# Antibody Fv edits against an actinomycete helix-turn-helix protein

Target, a helix-turn-helix domain-containing protein from Actinomycetes: MTTATARGPLTQDELLALPAAVDVETAGRAFGIGRTTAYALVRTDQFPCKVIRAGRTVRVVTEDMLRVLAITPGNGDGAGSSHPTPPAENSSHHQR

Starting antibody Fv: VH: EVQLVESGAEVVKPGASVKMSCKASGYTFRLSSMHWIKQTPGQGLEWIGAIFVVDGDTSYTQKFKVKATLTSDKSSSTAYMQLSSLTSEDSAVYFCARTLIPSPLKMDYWGQGTSVTVSS VL: DIVMTQSPASLTVSLGQRATISCRASKSIYVEGVNFLHWYQQRPGQPPKLLIYLASNLESGVPARFNGSGSGTDFTLNIHPVEEEDAATYYCQHSLSSPHTFGSGTKLEIK

A model of the two together, with the target as the first chain:
Amino acid sequence: MTTATARGPLTQDELLALPAAVDVETAGRAFGIGRTTAYALVRTDQFPCKVIRAGRTVRVVTEDMLRVLAITPGNGDGAGSSHPTPPAENSSHHQR
Amino acid sequence: EVQLVESGAEVVKPGASVKMSCKASGYTFRLSSMHWIKQTPGQGLEWIGAIFVVDGDTSYTQKFKVKATLTSDKSSSTAYMQLSSLTSEDSAVYFCARTLIPSPLKMDYWGQGTSVTVSS
Amino acid sequence: DIVMTQSPASLTVSLGQRATISCRASKSIYVEGVNFLHWYQQRPGQPPKLLIYLASNLESGVPARFNGSGSGTDFTLNIHPVEEEDAATYYCQHSLSSPHTFGSGTKLEIK
């Protein structure tokens, strides 16, 4: 199907090709929100999926992003399986 | 179209519990939070709490932490609020309202409200 | 908890004139270029309806005569020109952190 090459939301194929952790802007594209809003949600602990913080560096966990978006590897007719995701950890990583 | 349909009015006695529902349609329920708001005559709007549907995580205003319990059922696209140990101070209209991810935490759709009357 | 203070509690405005409603947050709700402030309209007997989100963005389907402004702690909703259907109570709300508290409301009457 059509592959998005613009600065819009990421396609399902693009999401499945992401590294294990991504920057906040890339994660924002996965949810269809701009950089400014994405960073504001991260800073207020309201981003919709798990965030790793190391000093000033902030990364978003791709596996959790895919879980929230309900995207599984091998997504297709009768395709492979994903294990149930682990329970949510800190509530500060969820939009409320 | 997006709709939030709340359960019908309740008339209950002091000390009882009530569980009201908010059925969502027209959008992907799991990618949202459901907020609950109390309105009493003359006191405006009071935020009770919210549930993040994907995880079931909840947050509450302190005064409602014991009073209210928020749950949801993804398979029926329905959010619930249970109020316990009811007193006359719990008589109010209760609204559900959603925030959709990736939205900016705005409550863009509201239910019609559930009236609760606690009388002896 | 962040306290949202609205003023005035009520106002009466002539058709075609400007209504100005103020909202003050007890602490700044501006983070990373975003004001976490929303405005709602509630007509008698109806649920609230979103008008403006993130201080100044007009919700889809809301007339352009509604305008939000301000930043940090001080915010304003302007309605110009005021029309008969604008008779309602208006609430501000922040979404910076839990609890997402509302202002006390401002009742607008049209004469």

Residues are numbered sequentially along each chain. Binder residues are labelled heavy or light, and the rest belong to the target. All structures and binding effects were computed, not measured, and may be mistaken.

At the start, the light chain lay along the target helix bearing Thr36, Tyr39, Ala40, Arg43 and Thr44, and hydrogen-bonded to loop residue Gln46. Heavy CDR-H3 covered a largely nonpolar patch of Phe31, Ile33, Leu41 and Pro48. The other heavy loops reached Arg67, Val68, Ala70 and His94. Each candidate was compared with the template, the best design up to that point.

## Arginine in place of light Glu32

Light Glu32, in CDR-L1, lay against Tyr39, Ala40 and Arg43 and formed a salt bridge with Arg43. With arginine there, the predicted binding outlook was negative. The new side chain still met Tyr39 and Arg43, but the bridge was gone, and the pose shifted, also breaking the bridge from heavy Asp55 to Arg67. Facing Arg43 with another positive charge probably accounted for the loss.

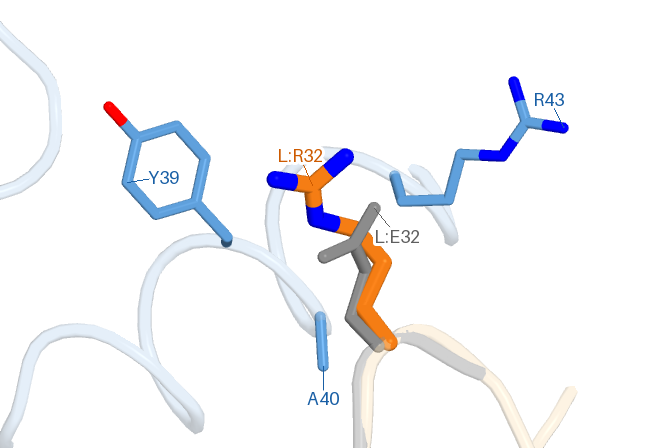
Arginine in place of light Glu32 near Tyr39, Ala40 and Arg43, with the old side chain gray, the new one orange and target residues blue. Only one of the repeated predictions is pictured each time, with dashes for its possible hydrogen bonds; some don't hold up in repeat predictions, and the text doesn't count them.

## Glycine in place of light Glu32

Glycine removed the side chain that engaged Tyr39, Ala40 and Arg43. Calculations indicated that this strongly disfavored complex formation, and no reliable pose emerged. Losing charge and packing together, perhaps with a floppier loop, was the likely cause.

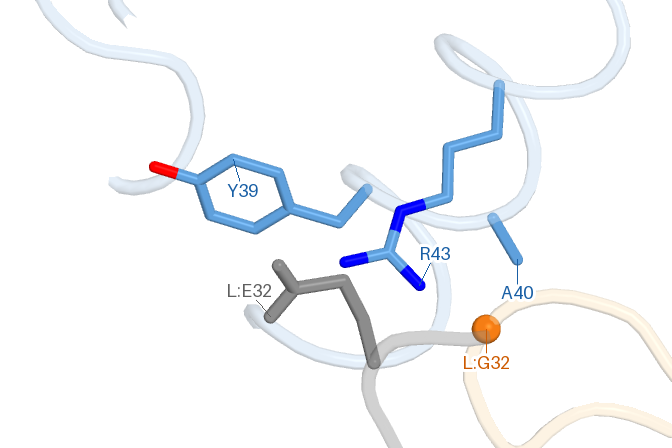
Glycine in place of light Glu32, with Tyr39, Ala40 and Arg43.

## Isoleucine in place of light Val31

Neighboring light Val31 rested on Arg43 and Thr44, and isoleucine added a single carbon. Against the template, this candidate was predicted to bind far more weakly. It could not be placed with confidence, so the cause was unclear, though the space against the helix may have been too tight.

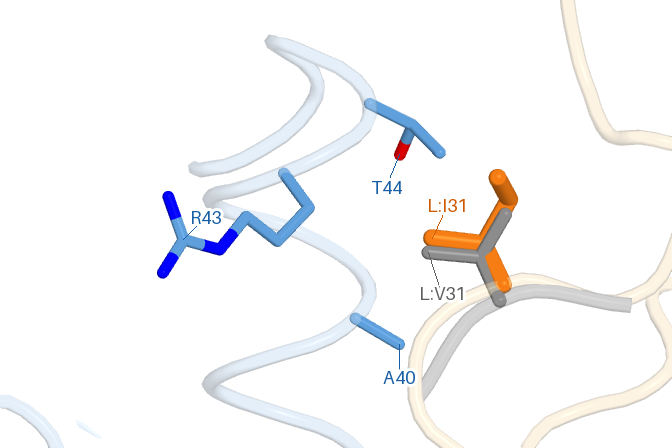
Isoleucine in place of light Val31, with Ala40, Arg43 and Thr44.

## Phenylalanine in place of light Leu96

Light Leu96, in CDR-L3, touched Thr44 and hydrogen-bonded to Gln46 through its backbone. Incorporating phenylalanine was predicted to leave affinity about unchanged, so the template stood. Both interactions survived. In a shifted pose, light Val31 traded Thr44 for Ala40, and light His100 gained a hydrogen bond to Gln46. The ring apparently offered nothing over leucine.

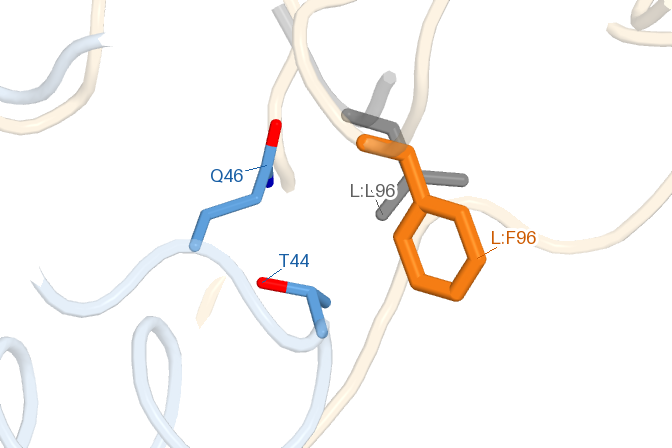
Phenylalanine in place of light Leu96, with Thr44 and Gln46.

## Tyrosine in place of heavy Ser33

Heavy Ser33, in CDR-H1, had no stable contact with the target. With tyrosine installed, the candidate was predicted to be a superior binder and became the template. The ring only grazed Gln46 and Pro48, but the pose moved. Heavy Ile101 gained Phe31 and heavy Pro102 gained Leu41, while heavy Leu31 left Val68 and heavy Leu105 left Gln46. The added bulk may have helped by reseating CDR-H3 on the nonpolar patch.

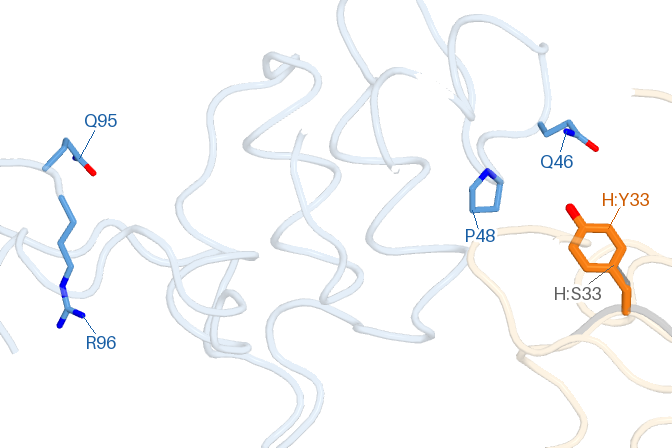
Tyrosine in place of heavy Ser33, with Gln46, Pro48, Gln95 and Arg96.

## Aspartate in place of light Glu32

Aspartate shortened the side chain that spanned Tyr39, Ala40 and Arg43 while keeping its charge. All told, the candidate was expected to bind more weakly. The salt bridge to Arg43 remained, but the packing disappeared, and heavy Pro102 lost Leu41 as the pose changed. Glutamate's extra methylene seemed to matter, letting it lie on the helix while pairing with Arg43.

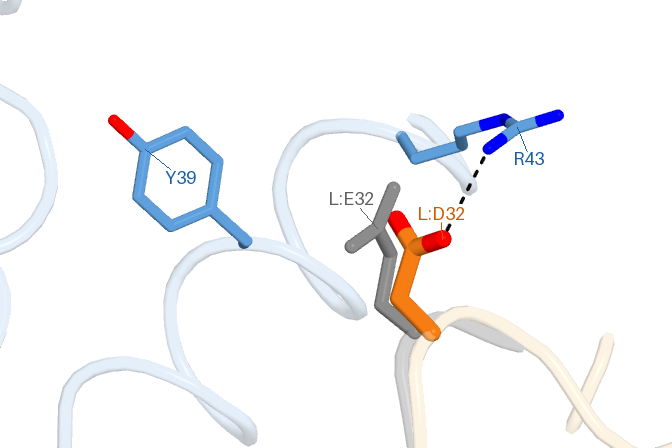
Aspartate in place of light Glu32 near Tyr39 and Arg43, with the old binder overlaid on the new pose.

## Tyrosine in place of light Leu96

Tyrosine brought a hydroxyl-bearing ring to the position where leucine met Thr44 and Gln46. The computed binding outlook was neutral, and the edit was not kept. The Thr44 contact and backbone bond persisted. With a shift in pose, heavy Pro102 lost Leu41 and Pro48, heavy Ile101 picked up Pro48, and light Val31 again moved from Thr44 to Ala40. This side chain appeared to contribute little.

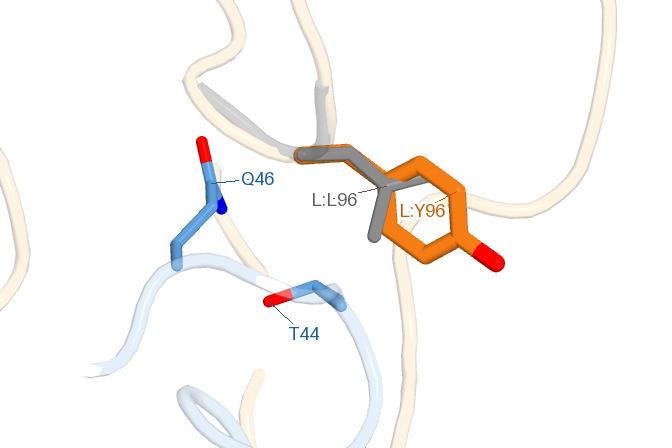
Tyrosine in place of light Leu96 near Thr44 and Gln46, with the old binder overlaid on the new pose.

## Serine in place of heavy Pro102

Heavy Pro102, in CDR-H3, sat against Phe31, Ile33, Leu41 and Pro48. Calculations indicated that serine favored complex formation, and the edit joined the template. The pose adjusted, with serine lying against Gly32 and heavy Ile101 taking over Pro48. Lost packing at this position did not explain a gain, but removing proline's backbone constraint may have let the loop settle better.

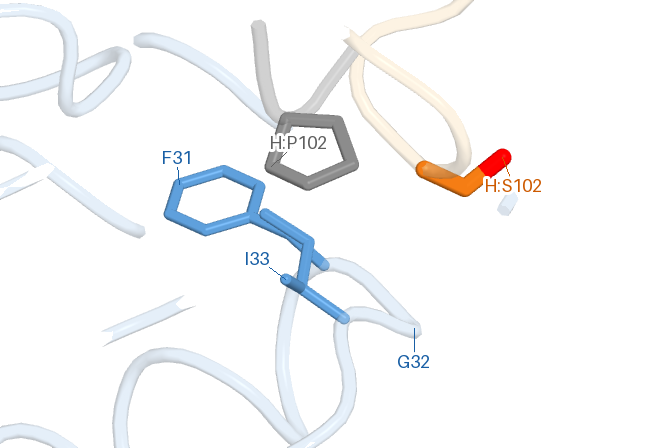
Serine in place of heavy Pro102 near Phe31, Gly32 and Ile33, with the old binder overlaid on the new pose.

## Tyrosine in place of light Leu54

Light Leu54, in CDR-L2, only brushed Thr37. Relative to the template, the tyrosine candidate was predicted to bind more tightly, and it was carried forward. Tyrosine's own contact with Thr37 was just as marginal. However, the pose shifted, bringing heavy Pro104 onto Thr37 and giving light His100 a hydrogen bond to Gln46, so the benefit was probably indirect.

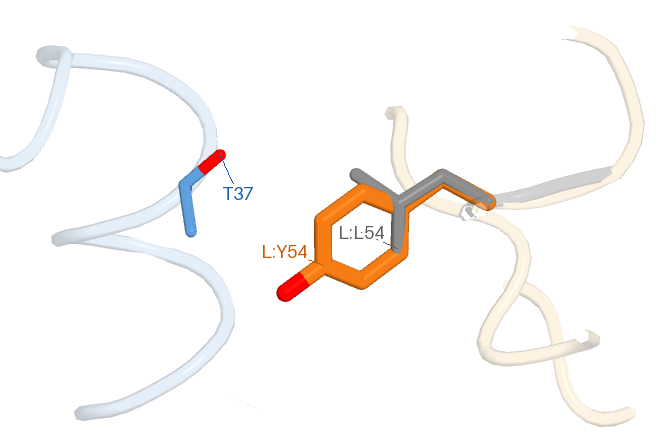
Tyrosine in place of light Leu54 near Thr37, with the old binder overlaid on the new pose.

## Alanine in place of heavy Tyr33

By now, heavy Tyr33 rested against His93 and Arg96 at the target's C-terminus. Incorporating alanine was predicted to reduce affinity. Like the original serine, it made no lasting contact, although heavy Phe52 reached Pro48 in the altered pose. Both small residues suggested that this position needed bulk to reach the target.

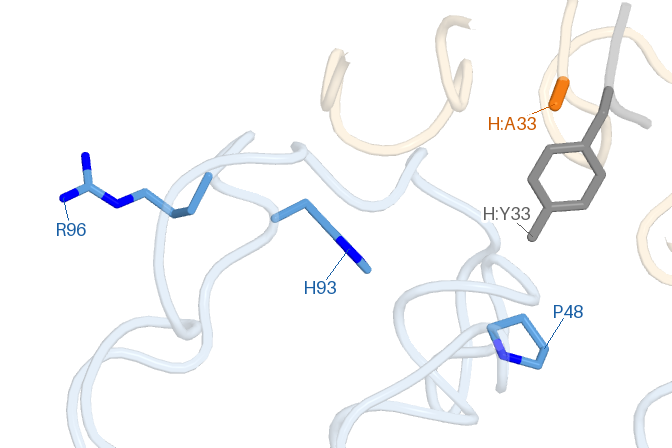
Alanine in place of heavy Tyr33, with Pro48, His93 and Arg96.

## Glutamate in place of heavy Thr58

Heavy Thr58, in CDR-H2, skimmed His93 and Arg96. With glutamate installed, the candidate was modelled as an equivalent binder, leaving the template unchanged. The acid formed no salt bridge with Arg96 or any other steady contact, probably because it lay too far from the target.

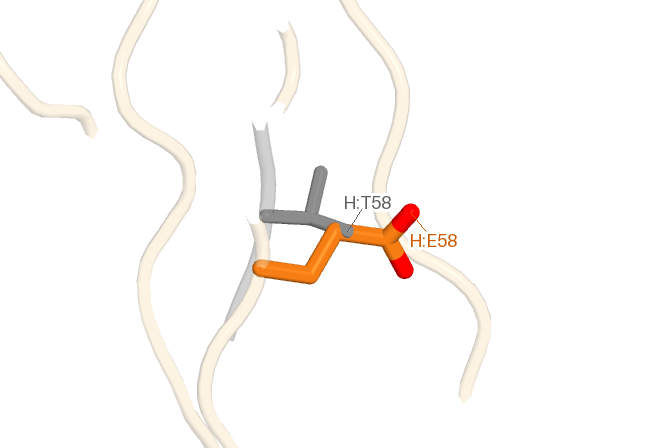
Glutamate in place of heavy Thr58, with no target residue near enough to draw.

## Leucine in place of heavy Thr58

Leucine put a larger, nonpolar side chain where threonine skirted His93 and Arg96. Overall, this candidate was expected to bind much like the template, which was retained. The pose moved, but leucine found no consistent partner, suggesting there was no nonpolar surface within reach.

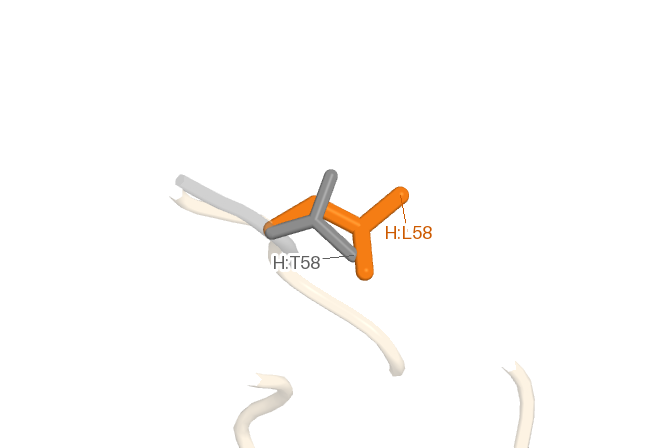
Leucine in place of heavy Thr58, with no target residue near enough to draw.

## Valine in place of heavy Thr58

Valine kept threonine's branched shape near His93 and Arg96 but lacked its hydroxyl. The predicted outlook for binding was neutral, and threonine stayed. Valine did not engage the target steadily, though heavy Tyr33 added a contact with His94. Position 58 appeared to be peripheral.

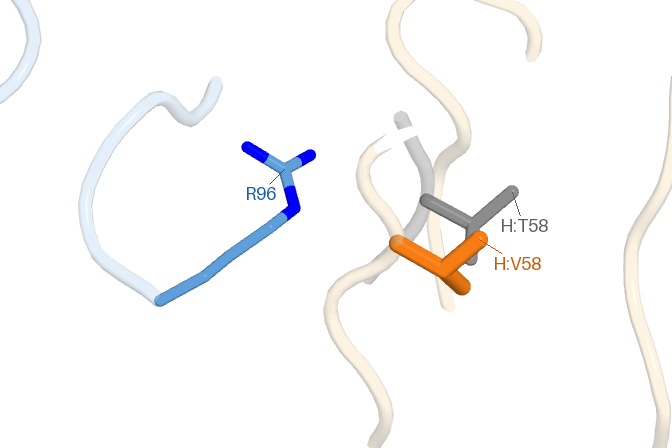
Valine in place of heavy Thr58, with Arg96.

## Tyrosine in place of heavy Phe52

Heavy Phe52, in CDR-H2, lay against His93 in the template. Calculations indicated that tyrosine was neutral toward complex formation, so it was not adopted. It kept His93, touched Pro48 and hydrogen-bonded to the Pro48 backbone, while heavy Arg30 lost Ala70. That loss, or the cost of stripping water from the hydroxyl, may have offset the new bond.

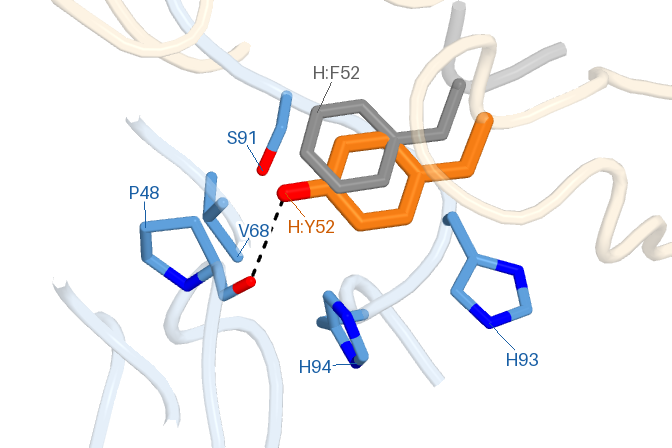
Tyrosine in place of heavy Phe52, with Pro48, Val68, Ser91, His93 and His94.

## Proline in place of heavy Ser102

This edit restored the original residue where heavy Ser102 now lightly touched Phe31, Gly32 and Ile33. Beside the template, the candidate was predicted to bind far more weakly. Proline regained packing against Phe31 and Ile33, but the pose shifted, separating heavy Pro104 from Thr37 and heavy Arg30 from Ala70. Its rigid ring plausibly won local contact at the expense of the wider fit.

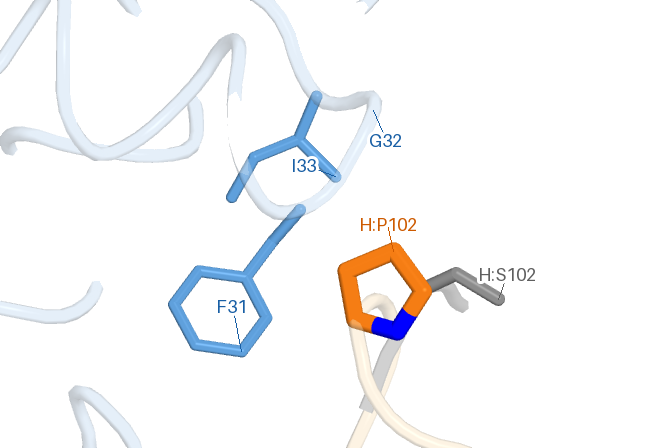
Proline in place of heavy Ser102, with Phe31, Gly32 and Ile33.

## Isoleucine in place of light His100

Light His100, in CDR-L3, hydrogen-bonded to Gln46. Incorporating isoleucine was predicted to cut affinity sharply, and no dependable pose was found. Its side chain could not make that bond. Since earlier designs had docked without the bond, the branched shape may also have disturbed the surrounding loops.

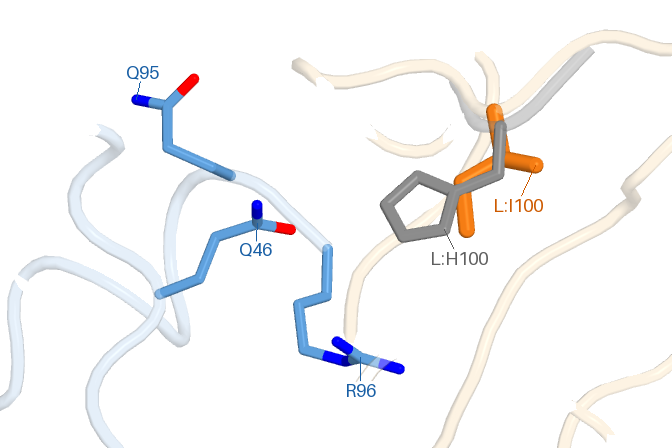
Isoleucine in place of light His100 near Gln46, Gln95 and Arg96, with the candidate overlaid on the template's pose.

## Serine in place of light Leu96

At this stage, light Leu96 held the target only through its backbone bond to Gln46. With serine installed, the candidate was computed to be an equivalent binder, and leucine stayed. Serine just grazed Thr44 and Gln46, heavy Phe52 gained Pro48, and heavy Pro104 lost Thr37. Even the backbone bond seemed dispensable, perhaps because light Ser95 and light His100 still held Gln46.

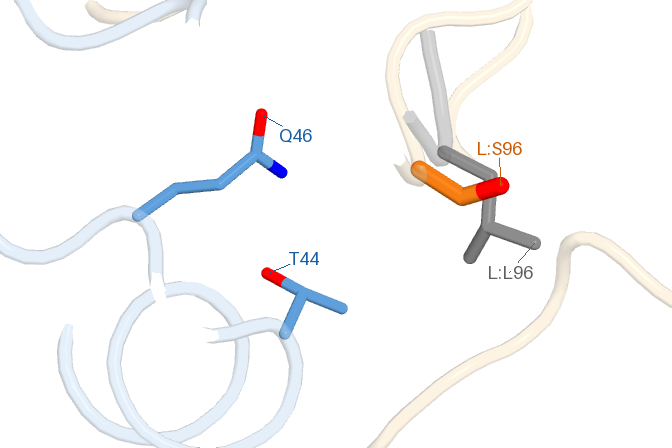
Serine in place of light Leu96, with Thr44 and Gln46.

## Phenylalanine in place of light Tyr54

Phenylalanine removed the hydroxyl from light Tyr54, which made only glancing contact with Thr37. All told, the candidate was expected to bind no differently, and the template kept tyrosine. Phenylalanine settled against Thr37, suggesting that the advantage over leucine came from the aromatic ring.

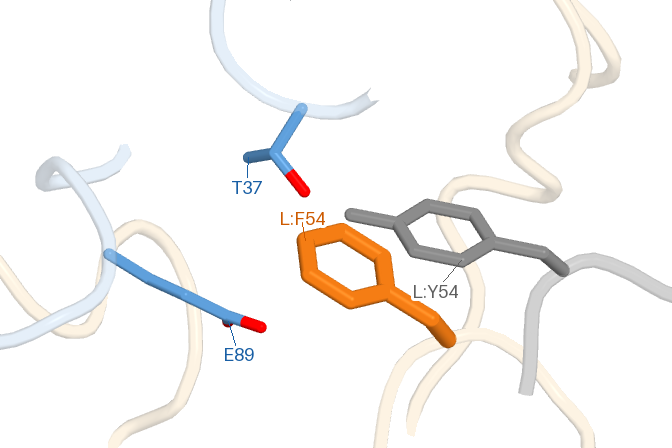
Phenylalanine in place of light Tyr54, with Thr37 and Glu89.

## The final design and the target's preferences

The best design carried tyrosine in place of heavy Ser33, serine in place of heavy Pro102 and tyrosine in place of light Leu54. It was predicted to bind far better than the start, with a confidently modelled interface.

Final Fv: VH: EVQLVESGAEVVKPGASVKMSCKASGYTFRLSYMHWIKQTPGQGLEWIGAIFVVDGDTSYTQKFKVKATLTSDKSSSTAYMQLSSLTSEDSAVYFCARTLISSPLKMDYWGQGTSVTVSS VL: DIVMTQSPASLTVSLGQRATISCRASKSIYVEGVNFLHWYQQRPGQPPKLLIYYASNLESGVPARFNGSGSGTDFTLNIHPVEEEDAATYYCQHSLSSPHTFGSGTKLEIK

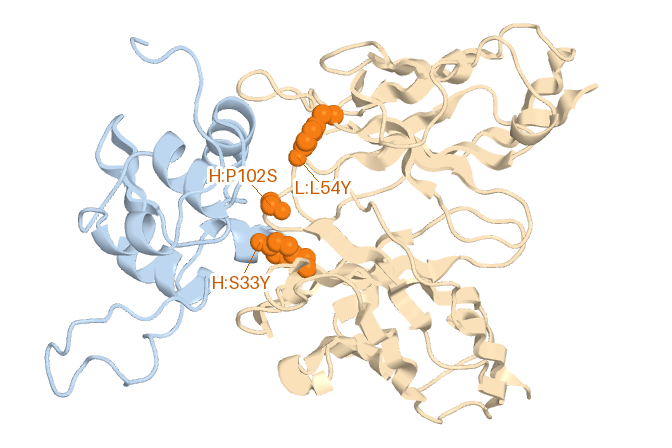
The final complex, with the target pale blue, the binder pale orange and side chains that differ from the start as orange spheres.

Along the helix from Tyr39 to Thr44, the predictions favored glutamate at light 32, for both charge and reach, and compact valine at light 31. They favored histidine at light 100, bonded to Gln46, a large ring at heavy 33 against His93 and Arg96, and either tyrosine or phenylalanine at light 54 near Thr37. Serine was preferred at heavy 102, with heavy Ile101, Pro104 and Leu105 supplying the nonpolar cover for Phe31, Pro48 and Leu41.

Heavy Arg30 bonded to the backbone of Arg67 and Val68, heavy Asp55 paired with Arg67, and heavy Ser59 bonded to Arg96, but these positions were never varied. Light 96 and heavy 58 tolerated diverse side chains without predicted gain, and heavy 52 accepted either ring tried.

The predictions argued against shortening light Glu32 or reversing its charge, enlarging light Val31, shrinking heavy Tyr33, restoring proline at heavy 102, or putting isoleucine at light 100.